The target is a bacterial winged helix-turn-helix transcriptional regulator, or possibly one domain of it.

Target sequence: MNGSVGRLVSILYRKQQVYLNGALKPFGLTASELPVLSCLFGNDGVSQEDLSCFLSIDKASTARTVQSLVDKGFLTKEKDPSDRRANRILLTARALRQKEEIGEVLQRWTRFLTEDFGEESLTVLFRLLEEMARKASTADLRELDKVDDEKNG

Starting minibinder sequence: IDFAVYDRAMDLLEEAAASGEDAEPIFKHIQSQYIGKLIRLFDAAENGDPDDPEVRRQKRLAGERIRRYERFLVAQAAQ

The predicted pose of the binder on its target:
Amino acid sequence: MNGSVGRLVSILYRKQQVYLNGALKPFGLTASELPVLSCLFGNDGVSQEDLSCFLSIDKASTARTVQSLVDKGFLTKEKDPSDRRANRILLTARALRQKEEIGEVLQRWTRFLTEDFGEESLTVLFRLLEEMARKASTADLRELDKVDDEKNG
Amino acid sequence: IDFAVYDRAMDLLEEAAASGEDAEPIFKHIQSQYIGKLIRLFDAAENGDPDDPEVRRQKRLAGERIRRYERFLVAQAAQ
Repeated sequence: MNGSVGRLVSILYRKQQVYLNGALKPFGLTASELPVLSCLFGNDGVSQEDLSCFLSIDKASTARTVQSLVDKGFLTKEKDPSDRRANRILLTARALRQKEEIGEVLQRWTRFLTEDFGEESLTVLFRLLEEMARKASTADLRELDKVDDEKNG
Repeated sequence: IDFAVYDRAMDLLEEAAASGEDAEPIFKHIQSQYIGKLIRLFDAAENGDPDDPEVRRQKRLAGERIRRYERFLVAQAAQ
């Protein structure tokens, strides 16, 4: 295999972070905060554990990012009515008022990267990327080497 | 759907409207994220066993939330 998914993804990620940090300044947001906030626009009221799972981000980083967004007035924490020992992460009115503009920042990046592709190519591209993300997120990555060992053993 | 999260979003909408703040983004969010789900939940309960207590509960809870949303629409149209 002559291509490298890892190299290409790393280039795309680094350039995305440069773009987002600049484009998100008017909102007082950083590139690292956007995925958490964006996830909550479709999943308001979930726990920090759920956010970590959805985003494949470690628990400590998730907690720090959530707290930063709380401090900035984008999120609040409330007790779960069905389990008072658990907290829900909730959007504020400030976050909701900025939802469309923040969403446009993300959409602009995607349009920039994909503007020269036809609709059929875009459909295939997103399907394959989603499949790769699911595979990477659900696999026990340490077991990849063991599959080869069993085959040789 | 989490009814408590919907209820809070409606609280934010109603508070914004009452205070004269821009409520439109909150309204759009509620419409896009919740209203279709509430209607589907209510319709599914309508097609369920009417003697099942859980079906009756779900119909009542979803219906109450749909009516709250409808009351907001009526109040805004009267302005």

All structures and outcomes here are computed predictions, with no measured affinity behind them.

The first mutant changes two binder residues, Val5Lys and His29Glu, and is far inferior to the starting design by the score. Originally, Val5 in helix 1 packs against target Asp44 and Leu90, while His29 in helix 2 rests on target Leu96 and hydrogen-bonds to target Lys99. The mutant cannot be placed reliably on the target. Both mutations put a charge beside a target leucine, which may be costly, but their effects cannot be separated.

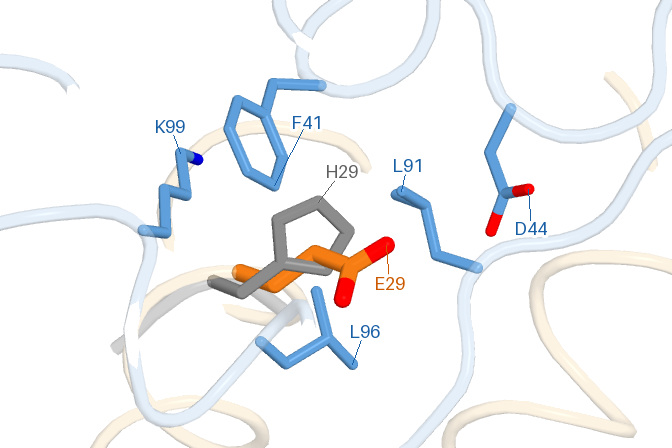
His29Glu overlaid on the earlier pose near target Asp44, Leu96 and Lys99, with the old side chain gray, the new one orange and target residues blue. These views use one predicted model apiece and draw its polar contacts as dashes; some don't hold up in repeat predictions, and the text doesn't count them.

For Asp2Leu, Leu12Ile and Asp22Thr together, the predicted effect is strongly negative, and the binding mode becomes uncertain. Leucine cannot maintain the salt bridge from binder Asp2 to target Arg88. The other two mutations introduce branching next to the backbone: at Leu12, which grazes target Leu91, Thr92, Ala93 and Leu96, and at Asp22, whose main chain hydrogen-bonds to target Arg97. Any of the three could contribute.

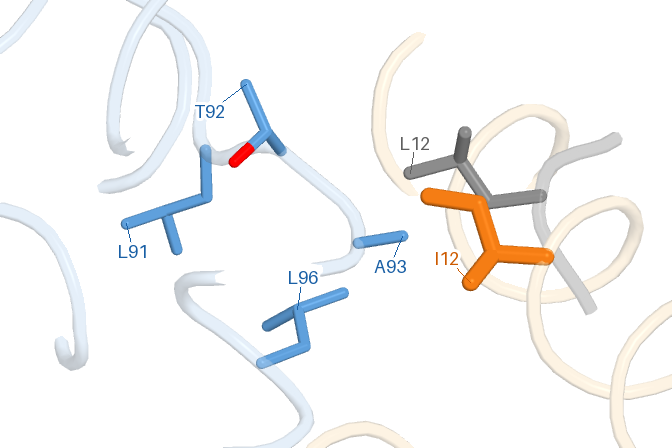
Leu12Ile beside target Leu91, Thr92, Ala93 and Leu96.

The mutant carrying Asp22Asn and Ile26Val is inferior by the score. With no dependable model of the complex, only the old contacts offer guidance. Asparagine removes a negative charge from the binder loop next to target Arg97. Valine shortens the helix 2 side chain that lies against target Leu96, possibly loosening a hydrophobic contact.

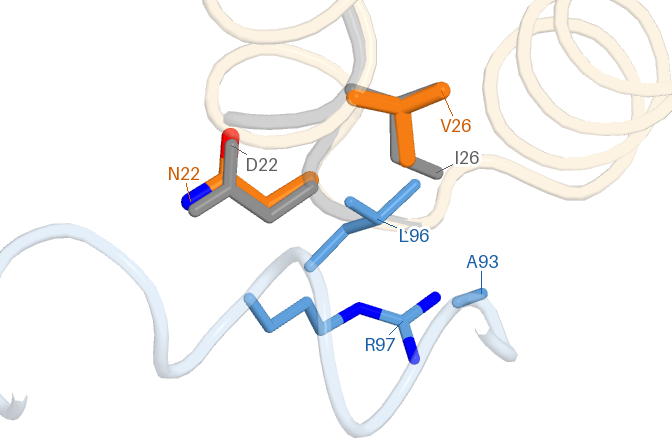
Ile26Val and Asp22Asn near target Ala93, Leu96 and Arg97.

Combining Asp2Glu, Ala4Asn and Arg8Glu has a large negative predicted effect and leaves the binder's placement unresolved. Arg8, in binder helix 1, normally hydrogen-bonds to target Thr76 and the backbone of Leu91, forms a salt bridge with Glu78 and packs against Leu90. Glutamate cannot donate those hydrogen bonds and would repel target Glu78. This is the likeliest cause, although the two milder changes near target Arg88 are not tested separately.

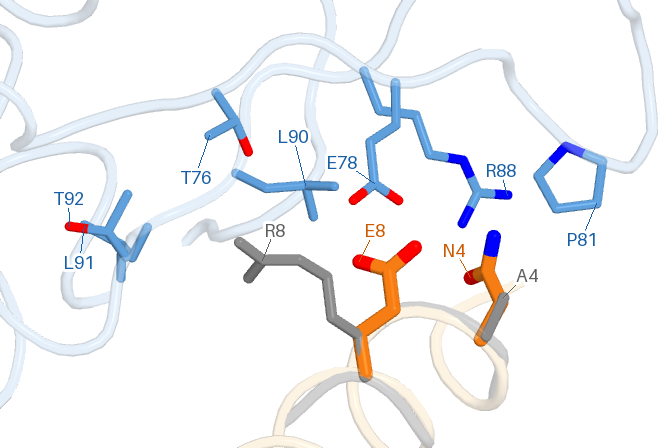
Arg8Glu and Ala4Asn overlaid on the earlier pose near target Thr76, Glu78, Arg88, Leu90 and Leu91.

Ile1Met alone has an essentially neutral predicted effect. Neither hydrophobic side chain makes a lasting contact with the target from the binder's N-terminus, so the exchange appears to matter little. The starting sequence remains the best design so far.

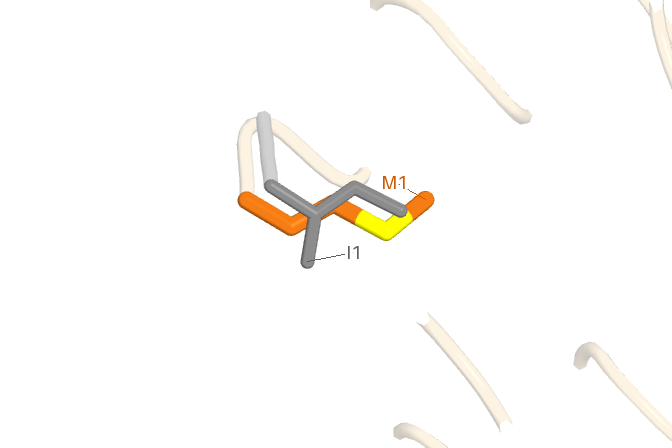
Ile1Met, with no target residue close enough to be shown.

With Val5Thr, Arg8Leu and Glu21Val, the mutant is markedly inferior by the score and lacks a well-defined pose. Threonine keeps the shape of valine but brings a hydroxyl toward target Leu90. Leucine offers none of the polar interactions of binder Arg8. Valine cannot reproduce the salt bridge that Glu21, in a binder loop, makes while lying against target Arg97. Three contact positions change at once, so no single cause can be assigned.

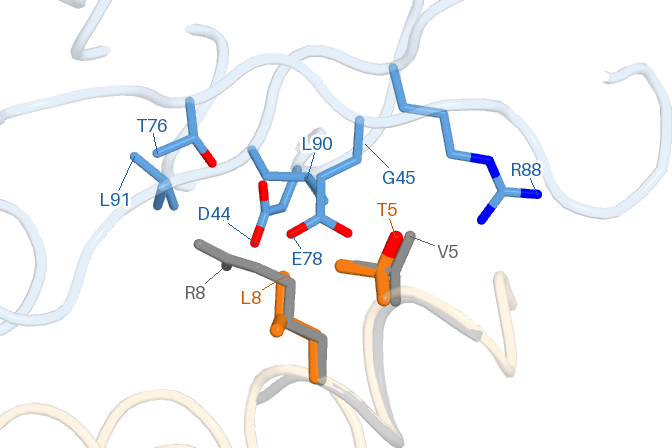
Arg8Leu and Val5Thr overlaid on the earlier pose near target Asp44, Thr76, Glu78 and Leu90.

The predicted effect of Ala9Ser is positive, and this mutant becomes the best design so far. Ala9, in binder helix 1, has no persistent target contact, whereas serine just reaches target Asp44. A small hydroxyl group may suit the neighborhood of that carboxylate, but no hydrogen bond is modelled, and so light a contact explains the gain only in part.

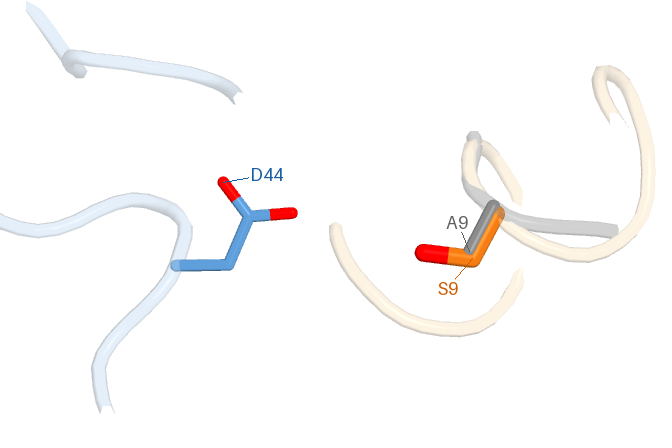
Ala9Ser beside target Asp44.

Arg8Thr, made on the Ser9 design, is far inferior by the score. In that parent, binder Arg8 hydrogen-bonds to target Thr76 and the Leu91 backbone and packs against Leu90; with threonine, no credible pose is obtained. This single mutation shows that changing position 8 is enough to disrupt the predicted complex. Arginine's reach and its several hydrogen-bond donors are probably both needed, a combination that threonine, leucine and glutamate all lack.

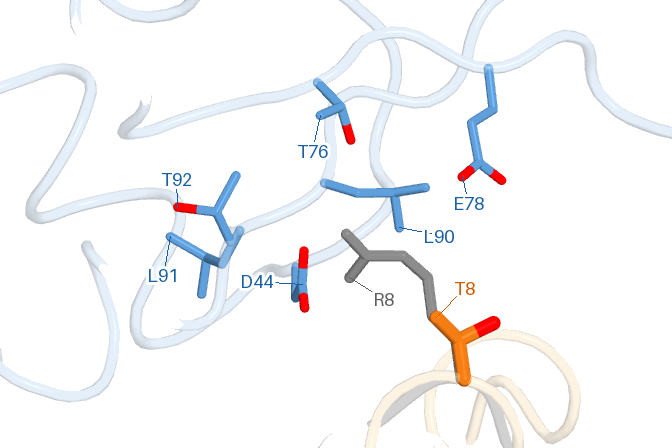
Arg8Thr overlaid on the earlier pose near target Thr76, Glu78, Leu90 and Leu91.

A mutant with Lys28Arg and Val74Ala is superior by the score, and both mutations join Ser9 in the best design so far. Position 28, in binder helix 2, forms a salt bridge with target Glu100 before and after the change. Arginine's flat guanidinium group may pair more favorably with that carboxylate. Position 74, in helix 3, makes no stable target contact with either side chain, but its contribution cannot be excluded.

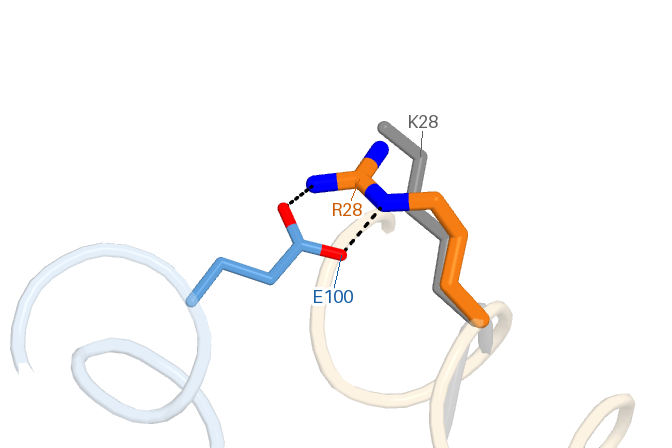
Lys28Arg beside target Glu100.

Adding Ala4Met, Asp43Ser and Arg65Ala has a positive predicted effect, and all three are carried forward. Binder Ala4 only brushes target Arg88, while methionine packs against both Arg88 and the target loop residue Pro81. A long, flexible nonpolar side chain is well suited to covering a proline ring and the hydrocarbon part of an arginine. Binder positions 43 and 65 have no regular target contacts before or after. The added packing is therefore a plausible explanation, though Ala4Met is not tested alone.

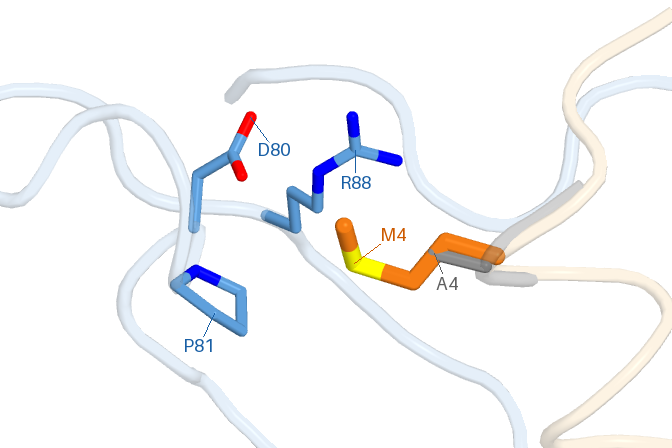
Ala4Met near target Asp80, Pro81 and Arg88.

Against this new best design so far, Asp2Phe with Glu21Asp has a negative predicted effect. Phenylalanine gives up the salt bridge to target Arg88 and finds no lasting contact in its place. Aspartate keeps the charge of binder Glu21 but is one carbon shorter, and the packing and salt bridge with target Arg97 dwindle to a marginal contact. Binder Val5 also loses its packing against target Leu90. The result suggests that a charge needs adequate reach as well as the appropriate sign.

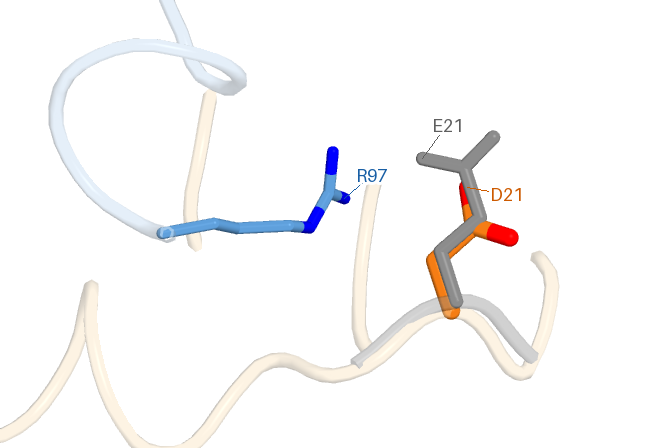
Glu21Asp beside target Arg97.

The combination of Asp2Gln, Val5Arg and His29Glu is inferior by the score, by a wide margin, and its position on the target is uncertain. Glutamine removes the charge that pairs with target Arg88. Arginine at binder position 5 might seem to complement target Asp44, and glutamate at 29 to complement target Lys99. However, they displace a compact valine packed against target Leu90 and a histidine ring packed against Leu96 and Lys99. As in the first mutant, nearby opposite charges do not appear to compensate.

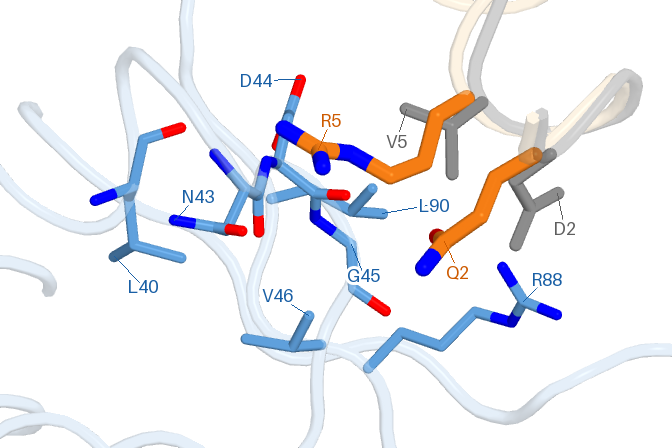
Val5Arg and Asp2Gln overlaid on the earlier pose near target Asp44, Arg88 and Leu90.

For Leu12Tyr, Glu21Tyr and His29Gln, the predicted effect is strongly negative, with no reliable binding geometry. Tyrosine at binder position 12 may be too bulky for the space beside target residues 91 to 93 and Leu96. At position 21, it removes the charge paired with target Arg97. Glutamine at 29 could still hydrogen-bond to target Lys99 but lacks the flat ring of histidine. These possibilities cannot be told apart.

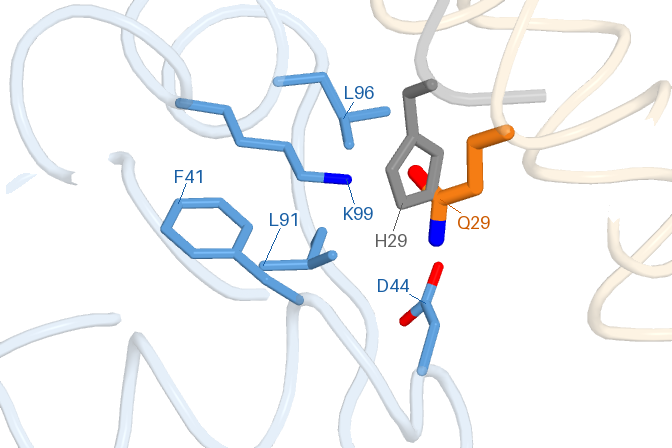
His29Gln near target Phe41, Asp44, Leu91, Leu96 and Lys99.

The mutant with Ala16Phe and Asp22Asn is much inferior by the score. Binder Ala16, in helix 1, has only a glancing contact with target Arg97, whereas phenylalanine packs against both Ala93 and Arg97. Asn22 retains the main-chain hydrogen bond to target Arg97, and binder Ile26 exchanges its contact with target Ala93 for one with Arg97. These contacts do not readily explain so large a decline. Crowding by the ring or the loss of negative charge may be responsible.

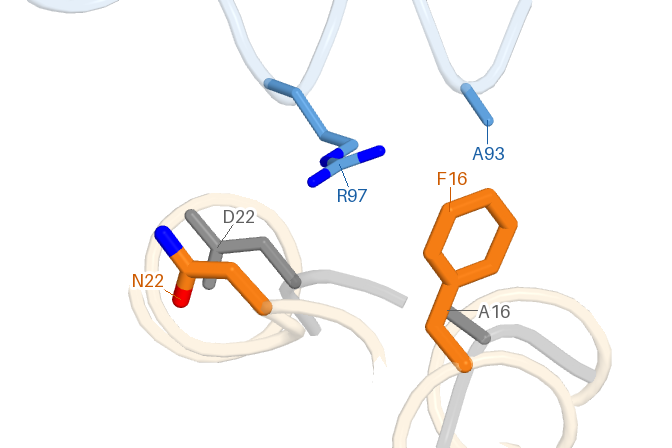
Ala16Phe and Asp22Asn near target Ala93 and Arg97.

Together, Arg8Tyr, Glu21Ile and Pro25Asp have a large negative predicted effect, and the complex cannot be modelled with confidence. Tyrosine is large but lacks the charge and multiple donors that binder Arg8 presents to the target's strands. Isoleucine removes the possibility of a salt bridge to target Arg97, and aspartate replaces the helix 2 proline ring that rests against the same arginine. Given the Arg8Thr result, losing Arg8 could be sufficient, so little can be concluded about the other two.

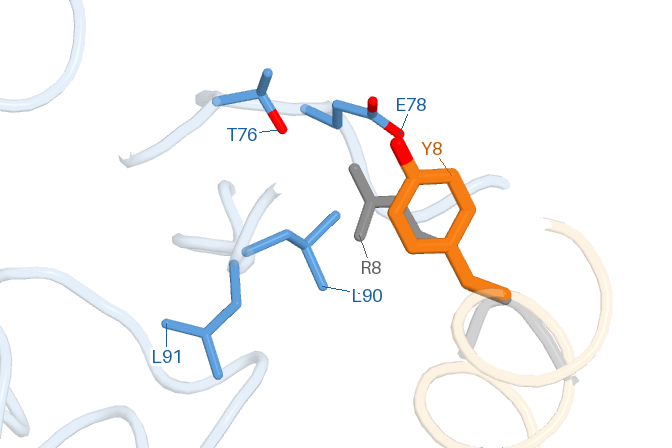
Arg8Tyr overlaid on the earlier pose near target Thr76, Glu78, Leu90 and Leu91.

Ile26Thr with Tyr34Phe is far inferior by the score. Binder Ile26 packs against target Ala93 and Leu96, but the smaller, more polar threonine keeps only Leu96. Phe34, also in helix 2, loses the faint contact that tyrosine makes with target Asp44. Binder His29 trades its hydrogen bond and packing with target Lys99 for equivalent contacts with Asp44, and the main-chain bond from binder Asp22 to target Arg97 disappears. Helix 2 appears to shift, perhaps because position 26 is underfilled, although Tyr34Phe may contribute.

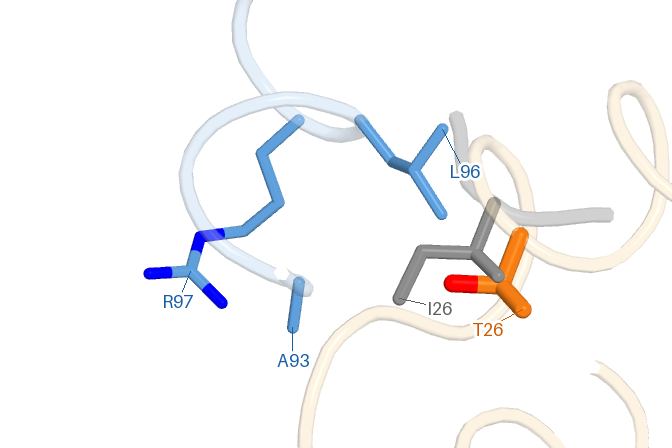
Ile26Thr near target Ala93, Leu96 and Arg97.

The predicted effect of Leu12Ala with Gln31Phe is strongly negative. Ala12 packs against target Ala93, replacing leucine's light contacts with four target residues, while binder position 31 remains without a stable contact. Binder Ile26 gains packing against target Arg97, but Arg8 loses both its packing on target Leu90 and its hydrogen bond to the Leu91 backbone. Binder Asp22 also loses its bond to target Arg97. Leu12 may act as a spacer that keeps these neighbors aligned, though an indirect effect of Phe31 is possible.

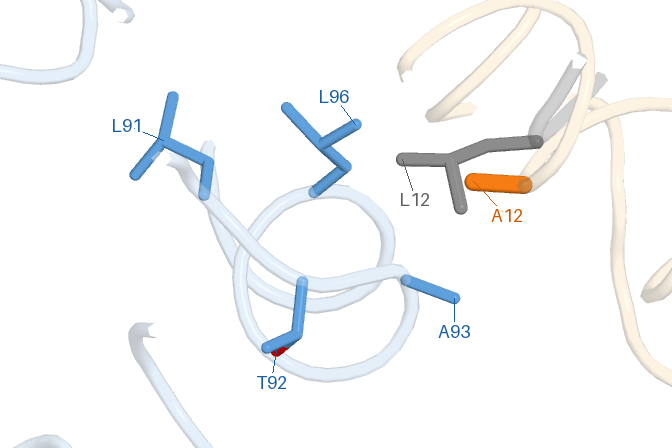
Leu12Ala beside target Leu91, Thr92, Ala93 and Leu96.

Asp22Glu is about level with the best design so far by the score and is not adopted. The hydrogen bond to target Arg97 persists, as expected for an interaction made by the binder's main chain. The negative charge is also preserved, and the extra carbon seems to be tolerated in this loop.

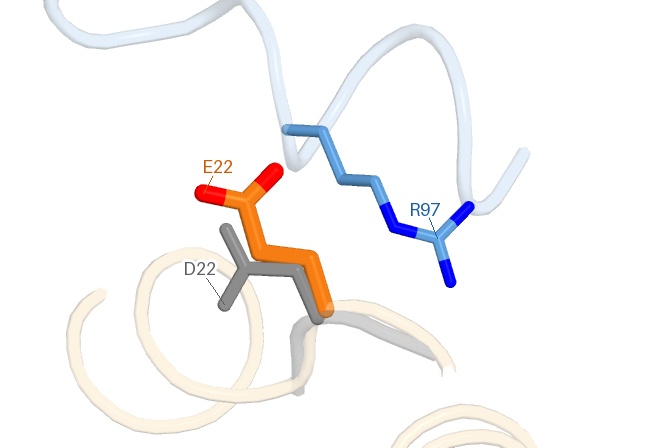
Asp22Glu beside target Arg97.

The best design overall carries Ala4Met, Ala9Ser, Lys28Arg, Asp43Ser, Arg65Ala and Val74Ala. It is far superior to the starting design by the score, and its interface is predicted with confidence.

Final minibinder sequence: IDFMVYDRSMDLLEEAAASGEDAEPIFRHIQSQYIGKLIRLFSAAENGDPDDPEVRRQKRLAGEAIRRYERFLAAQAAQ

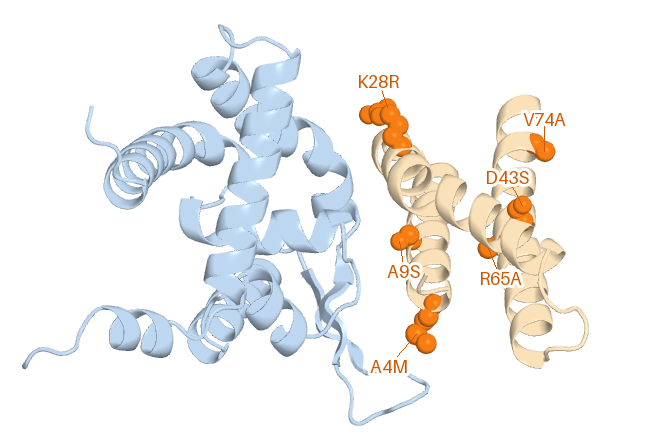
The whole final complex, with the target pale blue, the binder pale orange and side chains that differ from the start shown as orange spheres.

The predictions favor a binder that engages two neighboring patches on this target. At the target's strands and adjoining loops, the clearest requirement is arginine at binder position 8, reaching target Thr76, Glu78, Leu90 and the Leu91 backbone. Around it, the favored design has an acidic residue at position 2 for target Arg88, a long nonpolar side chain at 4 for Pro81 and Arg88, a compact hydrophobic one at 5 for Leu90, and serine at 9 near Asp44.

At the target helix spanning Ala93 to Glu100, the predictions favor glutamate at binder position 21, proline at 25 and either acidic residue at 22, all around target Arg97. They also favor isoleucine at 26 against target Ala93 and Leu96, histidine at 29 against Leu96 and Lys99, and a basic residue at 28, arginine in the best design, for Glu100.

The changes to avoid are replacing Arg8, putting charges at binder positions 5 and 29, removing the acidic groups near target Arg88 and Arg97, shortening Glu21 or Ile26, altering Leu12 and placing a bulky ring at position 16. Apart from the Arg8 finding, these cautions rest on combined mutations and are correspondingly less certain.